# Substitutions in an antibody Fv modelled against a DUF4258 domain-containing protein

The target was a DUF4258 domain-containing protein from the Brucella/Ochrobactrum group.

Target sequence: MNLTAHASARMQQRAFPRHVVEAIMQYGAGQIVRGAESIMLDRRALRMAAEVDNRLAIELERYRGAYVIVGDSGQIVAVARRKRRLKH

Starting Fv, numbered sequentially along each chain: VH: QVHLQQSGAELLRPGTSVKMSCKASGYINILLILGWTKQRPGHGLEWIGDINPYYRQINYNEKFKGKATLTADKSSSTAYMQFSSLTSEDSAIYYCARAVPLLSDGRHYVYWGQGTSVTVSS VL: DIILTQDELSNPVTSGESVSISCRSSKSLVDSDGNTNLNWFLQRPGQSPQLLIYLASNRLSGVSDRFSGSGSGTDFTLEISRVKAEDVGVYYCQQYLEYPLTFGGGTKLEIK

Modelled complex:
Amino acid sequence: MNLTAHASARMQQRAFPRHVVEAIMQYGAGQIVRGAESIMLDRRALRMAAEVDNRLAIELERYRGAYVIVGDSGQIVAVARRKRRLKH
Amino acid sequence: QVHLQQSGAELLRPGTSVKMSCKASGYINILLILGWTKQRPGHGLEWIGDINPYYRQINYNEKFKGKATLTADKSSSTAYMQFSSLTSEDSAIYYCARAVPLLSDGRHYVYWGQGTSVTVSS
Amino acid sequence: DIILTQDELSNPVTSGESVSISCRSSKSLVDSDGNTNLNWFLQRPGQSPQLLIYLASNRLSGVSDRFSGSGSGTDFTLEISRVKAEDVGVYYCQQYLEYPLTFGGGTKLEIK
Repeated sequence: MNLTAHASARMQQRAFPRHVVEAIMQYGAGQIVRGAESIMLDRRALRMAAEVDNRLAIELERYRGAYVIVGDSGQIVAVARRKRRLKH
Repeated sequence: QVHLQQSGAELLRPGTSVKMSCKASGYINILLILGWTKQRPGHGLEWIGDINPYYRQINYNEKFKGKATLTADKSSSTAYMQFSSLTSEDSAIYYCARAVPLLSDGRHYVYWGQGTSVTVSS
Repeated sequence: DIILTQDELSNPVTSGESVSISCRSSKSLVDSDGNTNLNWFLQRPGQSPQLLIYLASNRLSGVSDRFSGSGSGTDFTLEISRVKAEDVGVYYCQQYLEYPLTFGGGTKLEIK
């Protein structure tokens, strides 16, 4: 299902504040996953955020590992967090 | 690590139009909110409008509606501002600036281009 | 439109002194979340504006702690302690509570 930018923004507000989603896009590390760009808030991204505003970086710590998927036409498709690996 | 590179100075005649550009570069090259300001000598800073191509939002200062047109090309990470029907009052330095998220959803223009000087002469 | 008024400094400042720059708003800048929507910028001669402070009092990283922002609703102050040559320029307050975004007229800081 393709989400419009408007629909994607509403889904993001339910799970992640808009400023957090935009911070992932601004500072995150990108990689291509199945033809779409995945942008993740990793430790390097948190350091880059801290270079702009330390207070922001502290808030973003709880979102470490969150990612944004950007589709072919540049729309935000998803915002989520990778599941923890389970030991059995 | 965002860099905004604006197009070069323009010398133009009254009644013509101009289109200036603002190219973003850096780690991701993602265009978020890009704002435009006008600065005339002795007049300070004046907000023209902003564009967010991801949410398809454009906001204009009413003073510049019909005068300024904001567009963006996400594939080239370039934003544009076009001015029409130029007069000597349009002679100014025009800045683009990128809003970044901080602790709120406000407009925090952290990254600025170097400015485009526009001179309108008869 | 929200009008921001900034006073002129009456004299150039001696290096090492403290200075206060005022900004008054025609309307309260406090939003429904309780946040105060005021930015402070410095524009050094020949340079682009630089954001110093957001939310009236929050310094960005890399901004000297000699800069301190404060204010209540409509009255705001930027304090600069131990003024240095690098502080020379024009200081603008800017509101982002509502569109259109507006700037104050600017306050020029000069050192004698």

All structures and binding changes were computational predictions, not measurements.

## Mutant 1: light S61→Y

Light S61, a CDR-L2 residue, hydrogen-bonded to the backbone of target A50, V52, D53 and N54 and lay against E51 and V52. S61→Y was predicted to be strongly affinity-reducing. No reliable pose emerged, possibly because tyrosine was too large for a site so close to the target backbone.

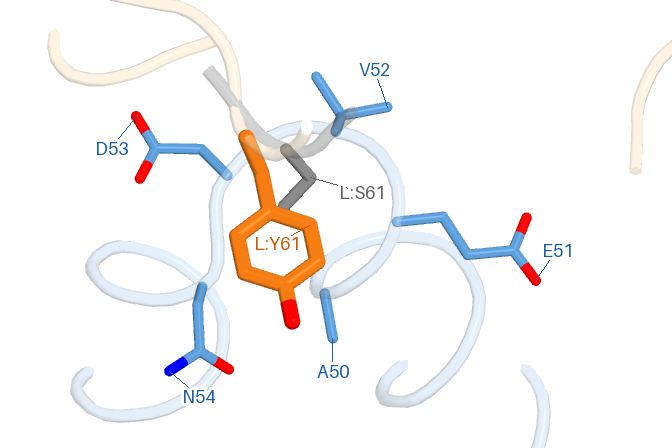
Light S61→Y near target A50 to N54, with the old side chain gray, the new one orange and target residues blue. Each close-up shows one of several predicted models, with close polar atoms joined by dashes; only those that persist from model to model count as bonds in the text.

## Mutant 2: heavy Y55→N

Heavy Y55 in CDR-H2 rested against target I76. The Y55→N mutant was classified by prediction as markedly affinity-reducing. Its placement was uncertain, but a short amide would probably cover isoleucine less well than an aromatic ring.

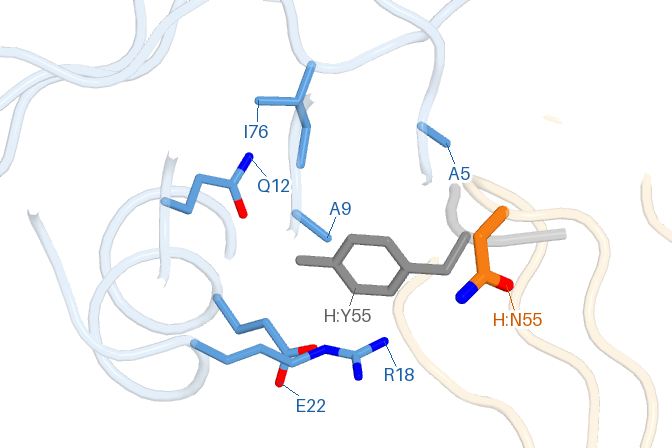
Heavy Y55→N, overlaid on the incumbent's pose, near target R18, E22 and I76.

## Mutant 3: heavy I28→K and L102→Q

Heavy I28 in CDR-H1 grazed target G28, and heavy L102 in CDR-H3 lightly touched target H19, V52, D53 and L56. After both substitutions, the Fv was expected to bind more loosely. It could not be placed reliably, and the effects of the two more polar side chains were inseparable.

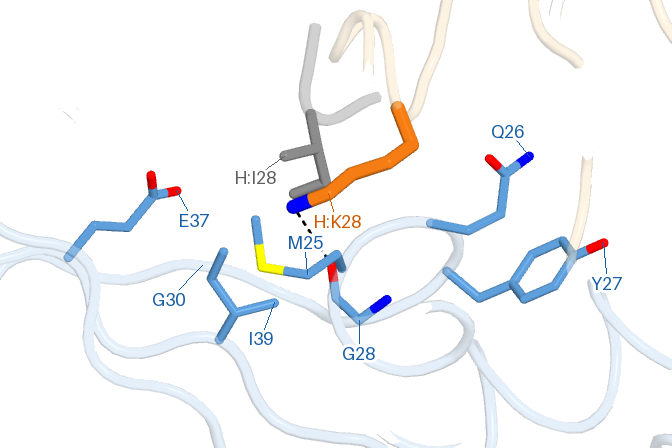
Heavy I28→K near target M25, G28, E37 and I39.

## Mutant 4: heavy V100→H and light S61→T

Heavy V100 in CDR-H3 contacted target Q26, while light S61 bonded to the target backbone between A50 and N54. For predicted binding, the pair was highly detrimental. No dependable pose resulted. Threonine kept a hydroxyl, but its added methyl, the larger histidine or both may have crowded the interface.

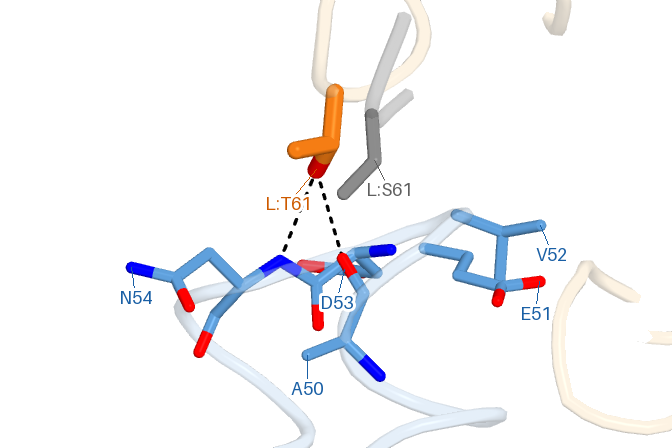
Light S61→T near target A50 to N54.

## Mutant 5: heavy I28→T and P101→F

Heavy I28 only brushed target G28, whereas heavy P101 in CDR-H3 sat against E22, A23 and Q26 on a target helix. Together, the substitutions appeared to impair modelled binding severely. The pose was unresolved, and this mutant alone could not show which was responsible.

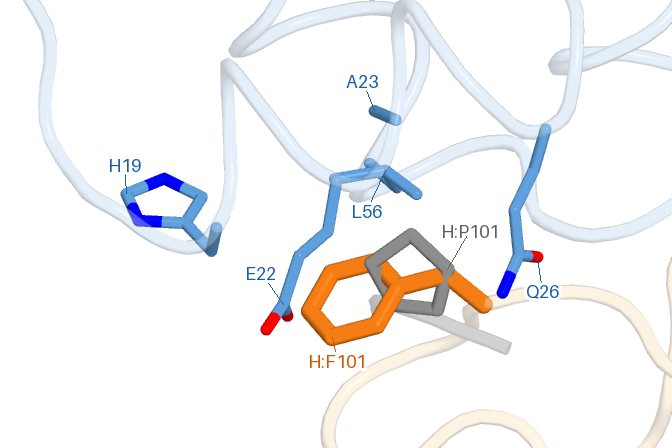
Heavy P101→F near target H19, E22, A23 and Q26.

## Mutant 6: heavy P101→H

Heavy P101, which contacted target E22, A23 and Q26, was next replaced alone. P101→H amounted to a large predicted downgrade and gave no trustworthy pose. Proline probably both constrained the loop and fitted the helix surface more compactly than histidine or phenylalanine.

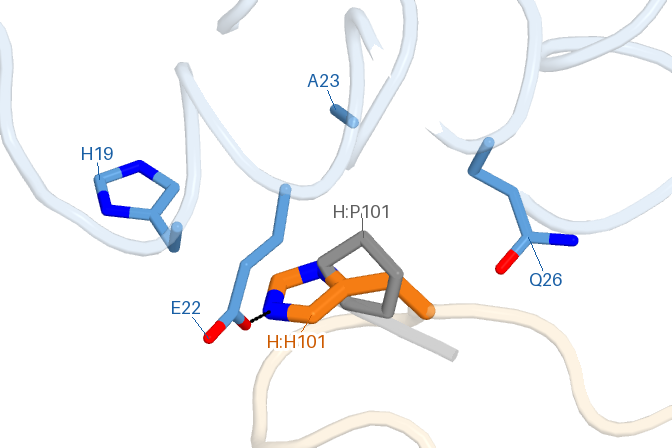
Heavy P101→H near target H19, E22, A23 and Q26.

## Mutant 7: heavy L103→H

Heavy L103 in CDR-H3 lay against target R55, L56 and E59. The computed annotation for L103→H was roughly affinity-neutral, and the starting Fv remained the incumbent.

Histidine made no persistent contact. Heavy V100 lost target Q26, light L60 lost target V52, and heavy D105 lost its bond to the target H19 backbone. Heavy Y55 gained target E22, but the contacts did not explain why the losses cost so little.

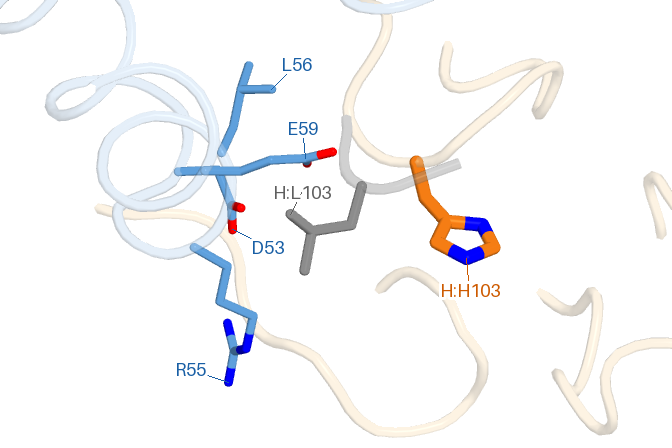
Heavy L103→H near target D53, R55, L56 and E59.

## Mutant 8: heavy I28→T

Heavy I28, in marginal contact with target G28, was changed alone. This mutant was predicted to be affinity-enhancing and became the incumbent.

Threonine had no stable target contact. However, heavy Y27 gained a hydrogen bond to the target Y27 backbone, and heavy R107 and light Y99 reached target M1, while light L60 lost its packing with target V52. The benefit was therefore probably indirect. It also implicated P101→F in the decline of mutant 5.

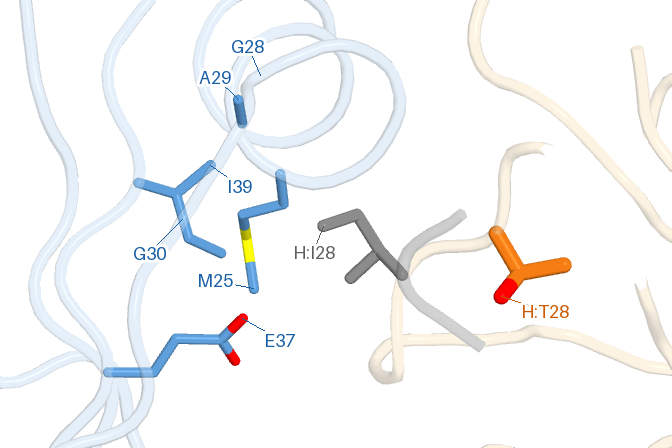
Heavy I28→T near target M25, G28, E37 and I39.

## Mutant 9: heavy L103→F and light Y54→L

Heavy L103 touched target R55, L56 and E59, and its backbone now bonded to target H19. Light Y54, a framework residue, packed against and hydrogen-bonded to target D53. After these substitutions, the Fv was predicted to bind far more loosely. No credible pose was obtained. Leucine lacked the hydroxyl suited to aspartate, a plausible cause, although neither substitution was isolated.

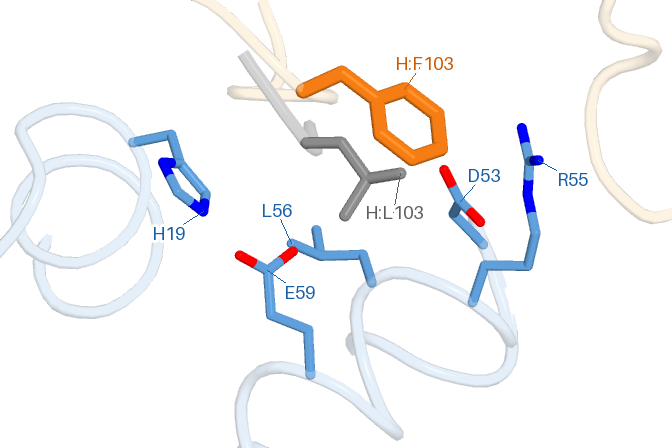
Heavy L103→F near target H19, R55, L56 and E59.

## Mutant 10: heavy R107→G

Heavy R107 in CDR-H3 lay against target M1. For computed binding, R107→G was detrimental. Glycine made no lasting contact and light Y99 also lost M1, although heavy T28 gained a bond to the target Q26 backbone. Arginine's long aliphatic stem had probably helped hold the methionine.

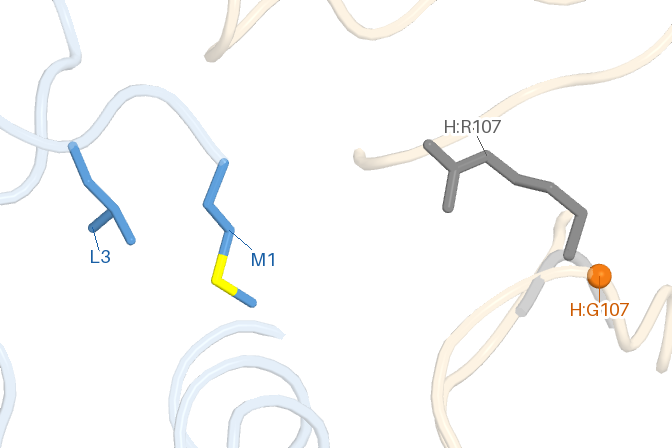
Heavy R107→G near target M1 and L3.

## Mutant 11: heavy R98→K and L103→Y

Heavy R98 in CDR-H3 hydrogen-bonded to target Q26, and heavy L103 contacted target H19, R55, L56 and E59. The pair appeared to improve predicted binding, and both substitutions entered the incumbent.

Lysine preserved the Q26 bond. Tyrosine kept leucine's contacts and added a backbone hydrogen bond to target D53. Heavy D105 gained a bond to target H19 and heavy Y54 reached target I76, while heavy Y27 lost its bond to target Y27 and heavy V100 lost target Q26. A better-seated CDR-H3 may have been responsible, but neither substitution could be credited alone.

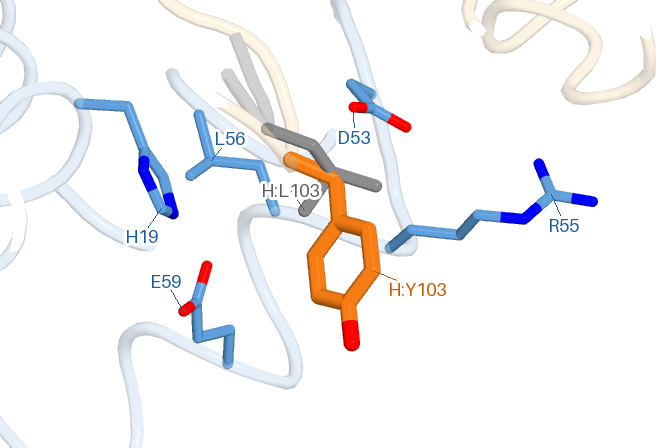
Heavy L103→Y near target H19, D53, R55, L56 and E59.

## Mutant 12: light N58→T and Y96→D

Light N58 in CDR-L2 rested on target R55, and light Y96 in CDR-L3 skimmed target M1. The combination represented a downgrade to predicted binding.

Threonine hydrogen-bonded to R55, but aspartate had no consistent contact. Heavy R107 and light D31 lost target M1, heavy Y54 lost target I76, and heavy R107 approached the like-charged target R18. A loosened hold on the target's N-terminus may have outweighed the new bond.

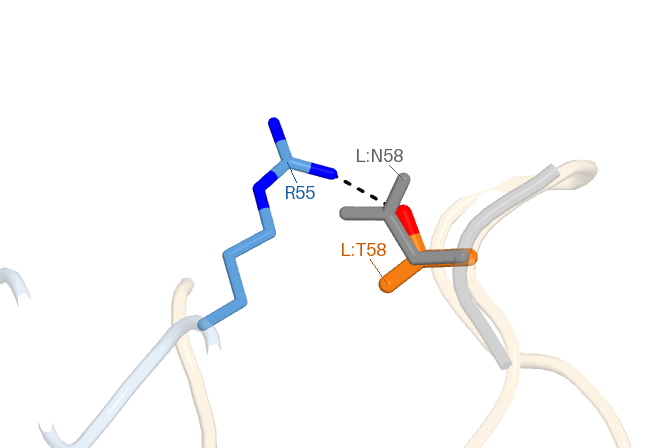
Light N58→T near target R55.

## Mutant 13: light N58→Y

Light N58, which contacted target R55, was changed alone. N58→Y was annotated as about neutral for predicted affinity and was not retained.

Tyrosine also lay against R55. Heavy I30, heavy Y54 and light L97 lost packing with target M25, I76 and N2, respectively, and heavy R107 neared target R18. Aromatic rings often pair well with arginine, but no net advantage was evident.

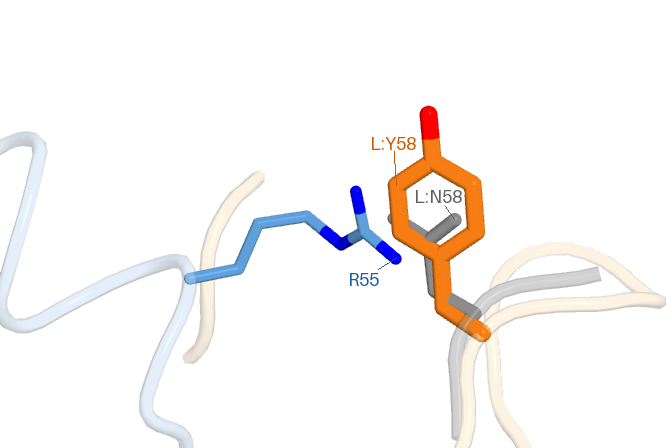
Light N58→Y near target R55.

## Mutant 14: heavy Y103→G and light L60→F

Heavy Y103 packed against target R55, L56 and E59, with its backbone bonded to target H19 and D53. Light L60 in CDR-L2 scarcely touched target V52. The mutant was predicted to be sharply affinity-reducing and lacked a reliable pose. Glycine may have removed packing and loosened CDR-H3, or phenylalanine may have crowded neighbouring light S61.

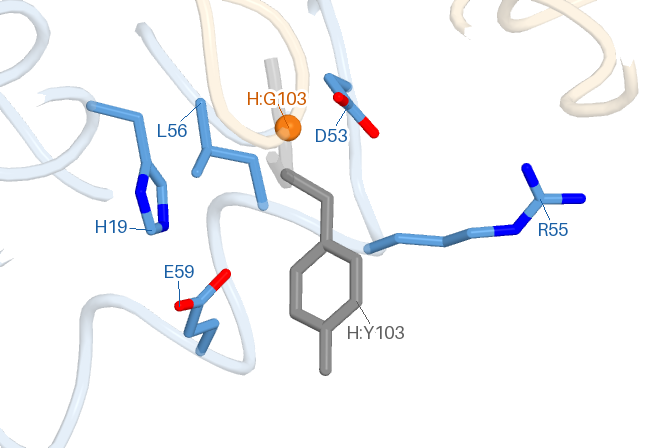
Heavy Y103→G near target H19, D53, R55, L56 and E59.

## Mutant 15: heavy L102→Y and light N58→Y

Heavy L102 now contacted target D53, and light N58 contacted target R55. With both substitutions, the Fv was expected to bind much more loosely. Its pose was undetermined. Because N58→Y alone had been neutral, L102→Y was the likelier cause, perhaps through excess bulk.

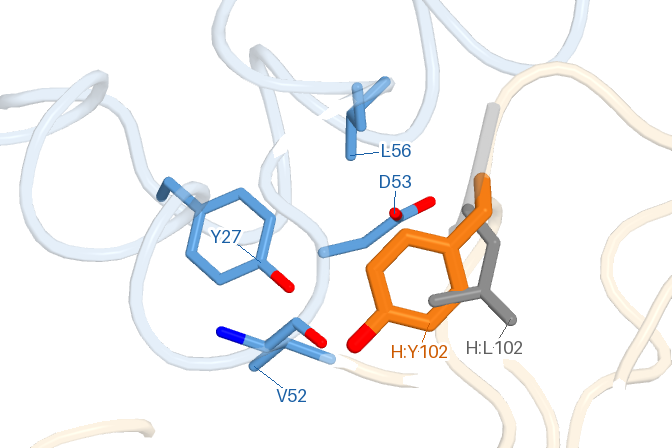
Heavy L102→Y, overlaid on the incumbent's pose, near target Y27, V52, D53 and L56.

## Mutant 16: heavy I30→R and light N58→Y

Heavy I30 in CDR-H1 touched target M25 and I39, while light N58 lay on target R55. For predicted binding, the pair was beneficial, and this mutant became the incumbent.

Arginine kept the I39 contact, formed a salt bridge with target E37 and hydrogen-bonded to the backbone of target M25 and G28. Tyrosine remained against R55. Heavy Q1 gained a bond to target E51, and heavy Y27 bonded to the target Y27 backbone and reached target R44, while heavy Y54 lost target I76. Given the neutrality of N58→Y alone, I30→R probably drove the gain, its stem covering hydrophobic surface and its charged tip reaching polar partners.

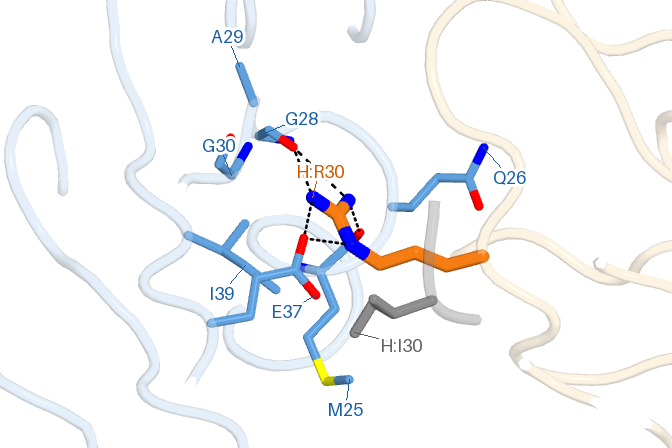
Heavy I30→R near target M25, G28, E37 and I39.

## Final design and target preferences

Mutant 16 was the best design overall, carrying heavy I28→T, I30→R, R98→K and L103→Y and light N58→Y. It was predicted to bind far better than the starting Fv, with moderate confidence in the modelled interface.

Final sequence: VH: QVHLQQSGAELLRPGTSVKMSCKASGYTNRLLILGWTKQRPGHGLEWIGDINPYYRQINYNEKFKGKATLTADKSSSTAYMQFSSLTSEDSAIYYCAKAVPLYSDGRHYVYWGQGTSVTVSS VL: DIILTQDELSNPVTSGESVSISCRSSKSLVDSDGNTNLNWFLQRPGQSPQLLIYLASYRLSGVSDRFSGSGSGTDFTLEISRVKAEDVGVYYCQQYLEYPLTFGGGTKLEIK

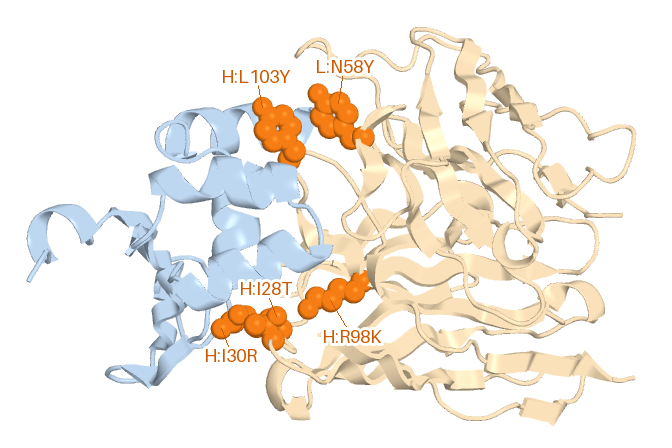
The final complex, with the target pale blue, the Fv pale orange and side chains differing from the start as orange spheres.

The predictions favored a long, positive side chain at heavy 30 for target E37 and the nearby backbone, and threonine at heavy 28, which ultimately bonded to target Q26. In CDR-H3, they favored compact proline at heavy 101 against the target helix, leucine at 102, arginine at 107 beside target M1 and, as a pair, lysine at 98 for target Q26 and tyrosine at 103 against target R55 and E59. They also supported an aromatic ring at heavy 55 over target I76, a small serine at light 61 against the target backbone and, less directly, tyrosine at light 54 for target D53. Light 58 accepted asparagine or tyrosine.

The predictions disfavored large rings at light 61, heavy 101 and probably heavy 102, a short amide at heavy 55, and removal of the side chain at heavy 107.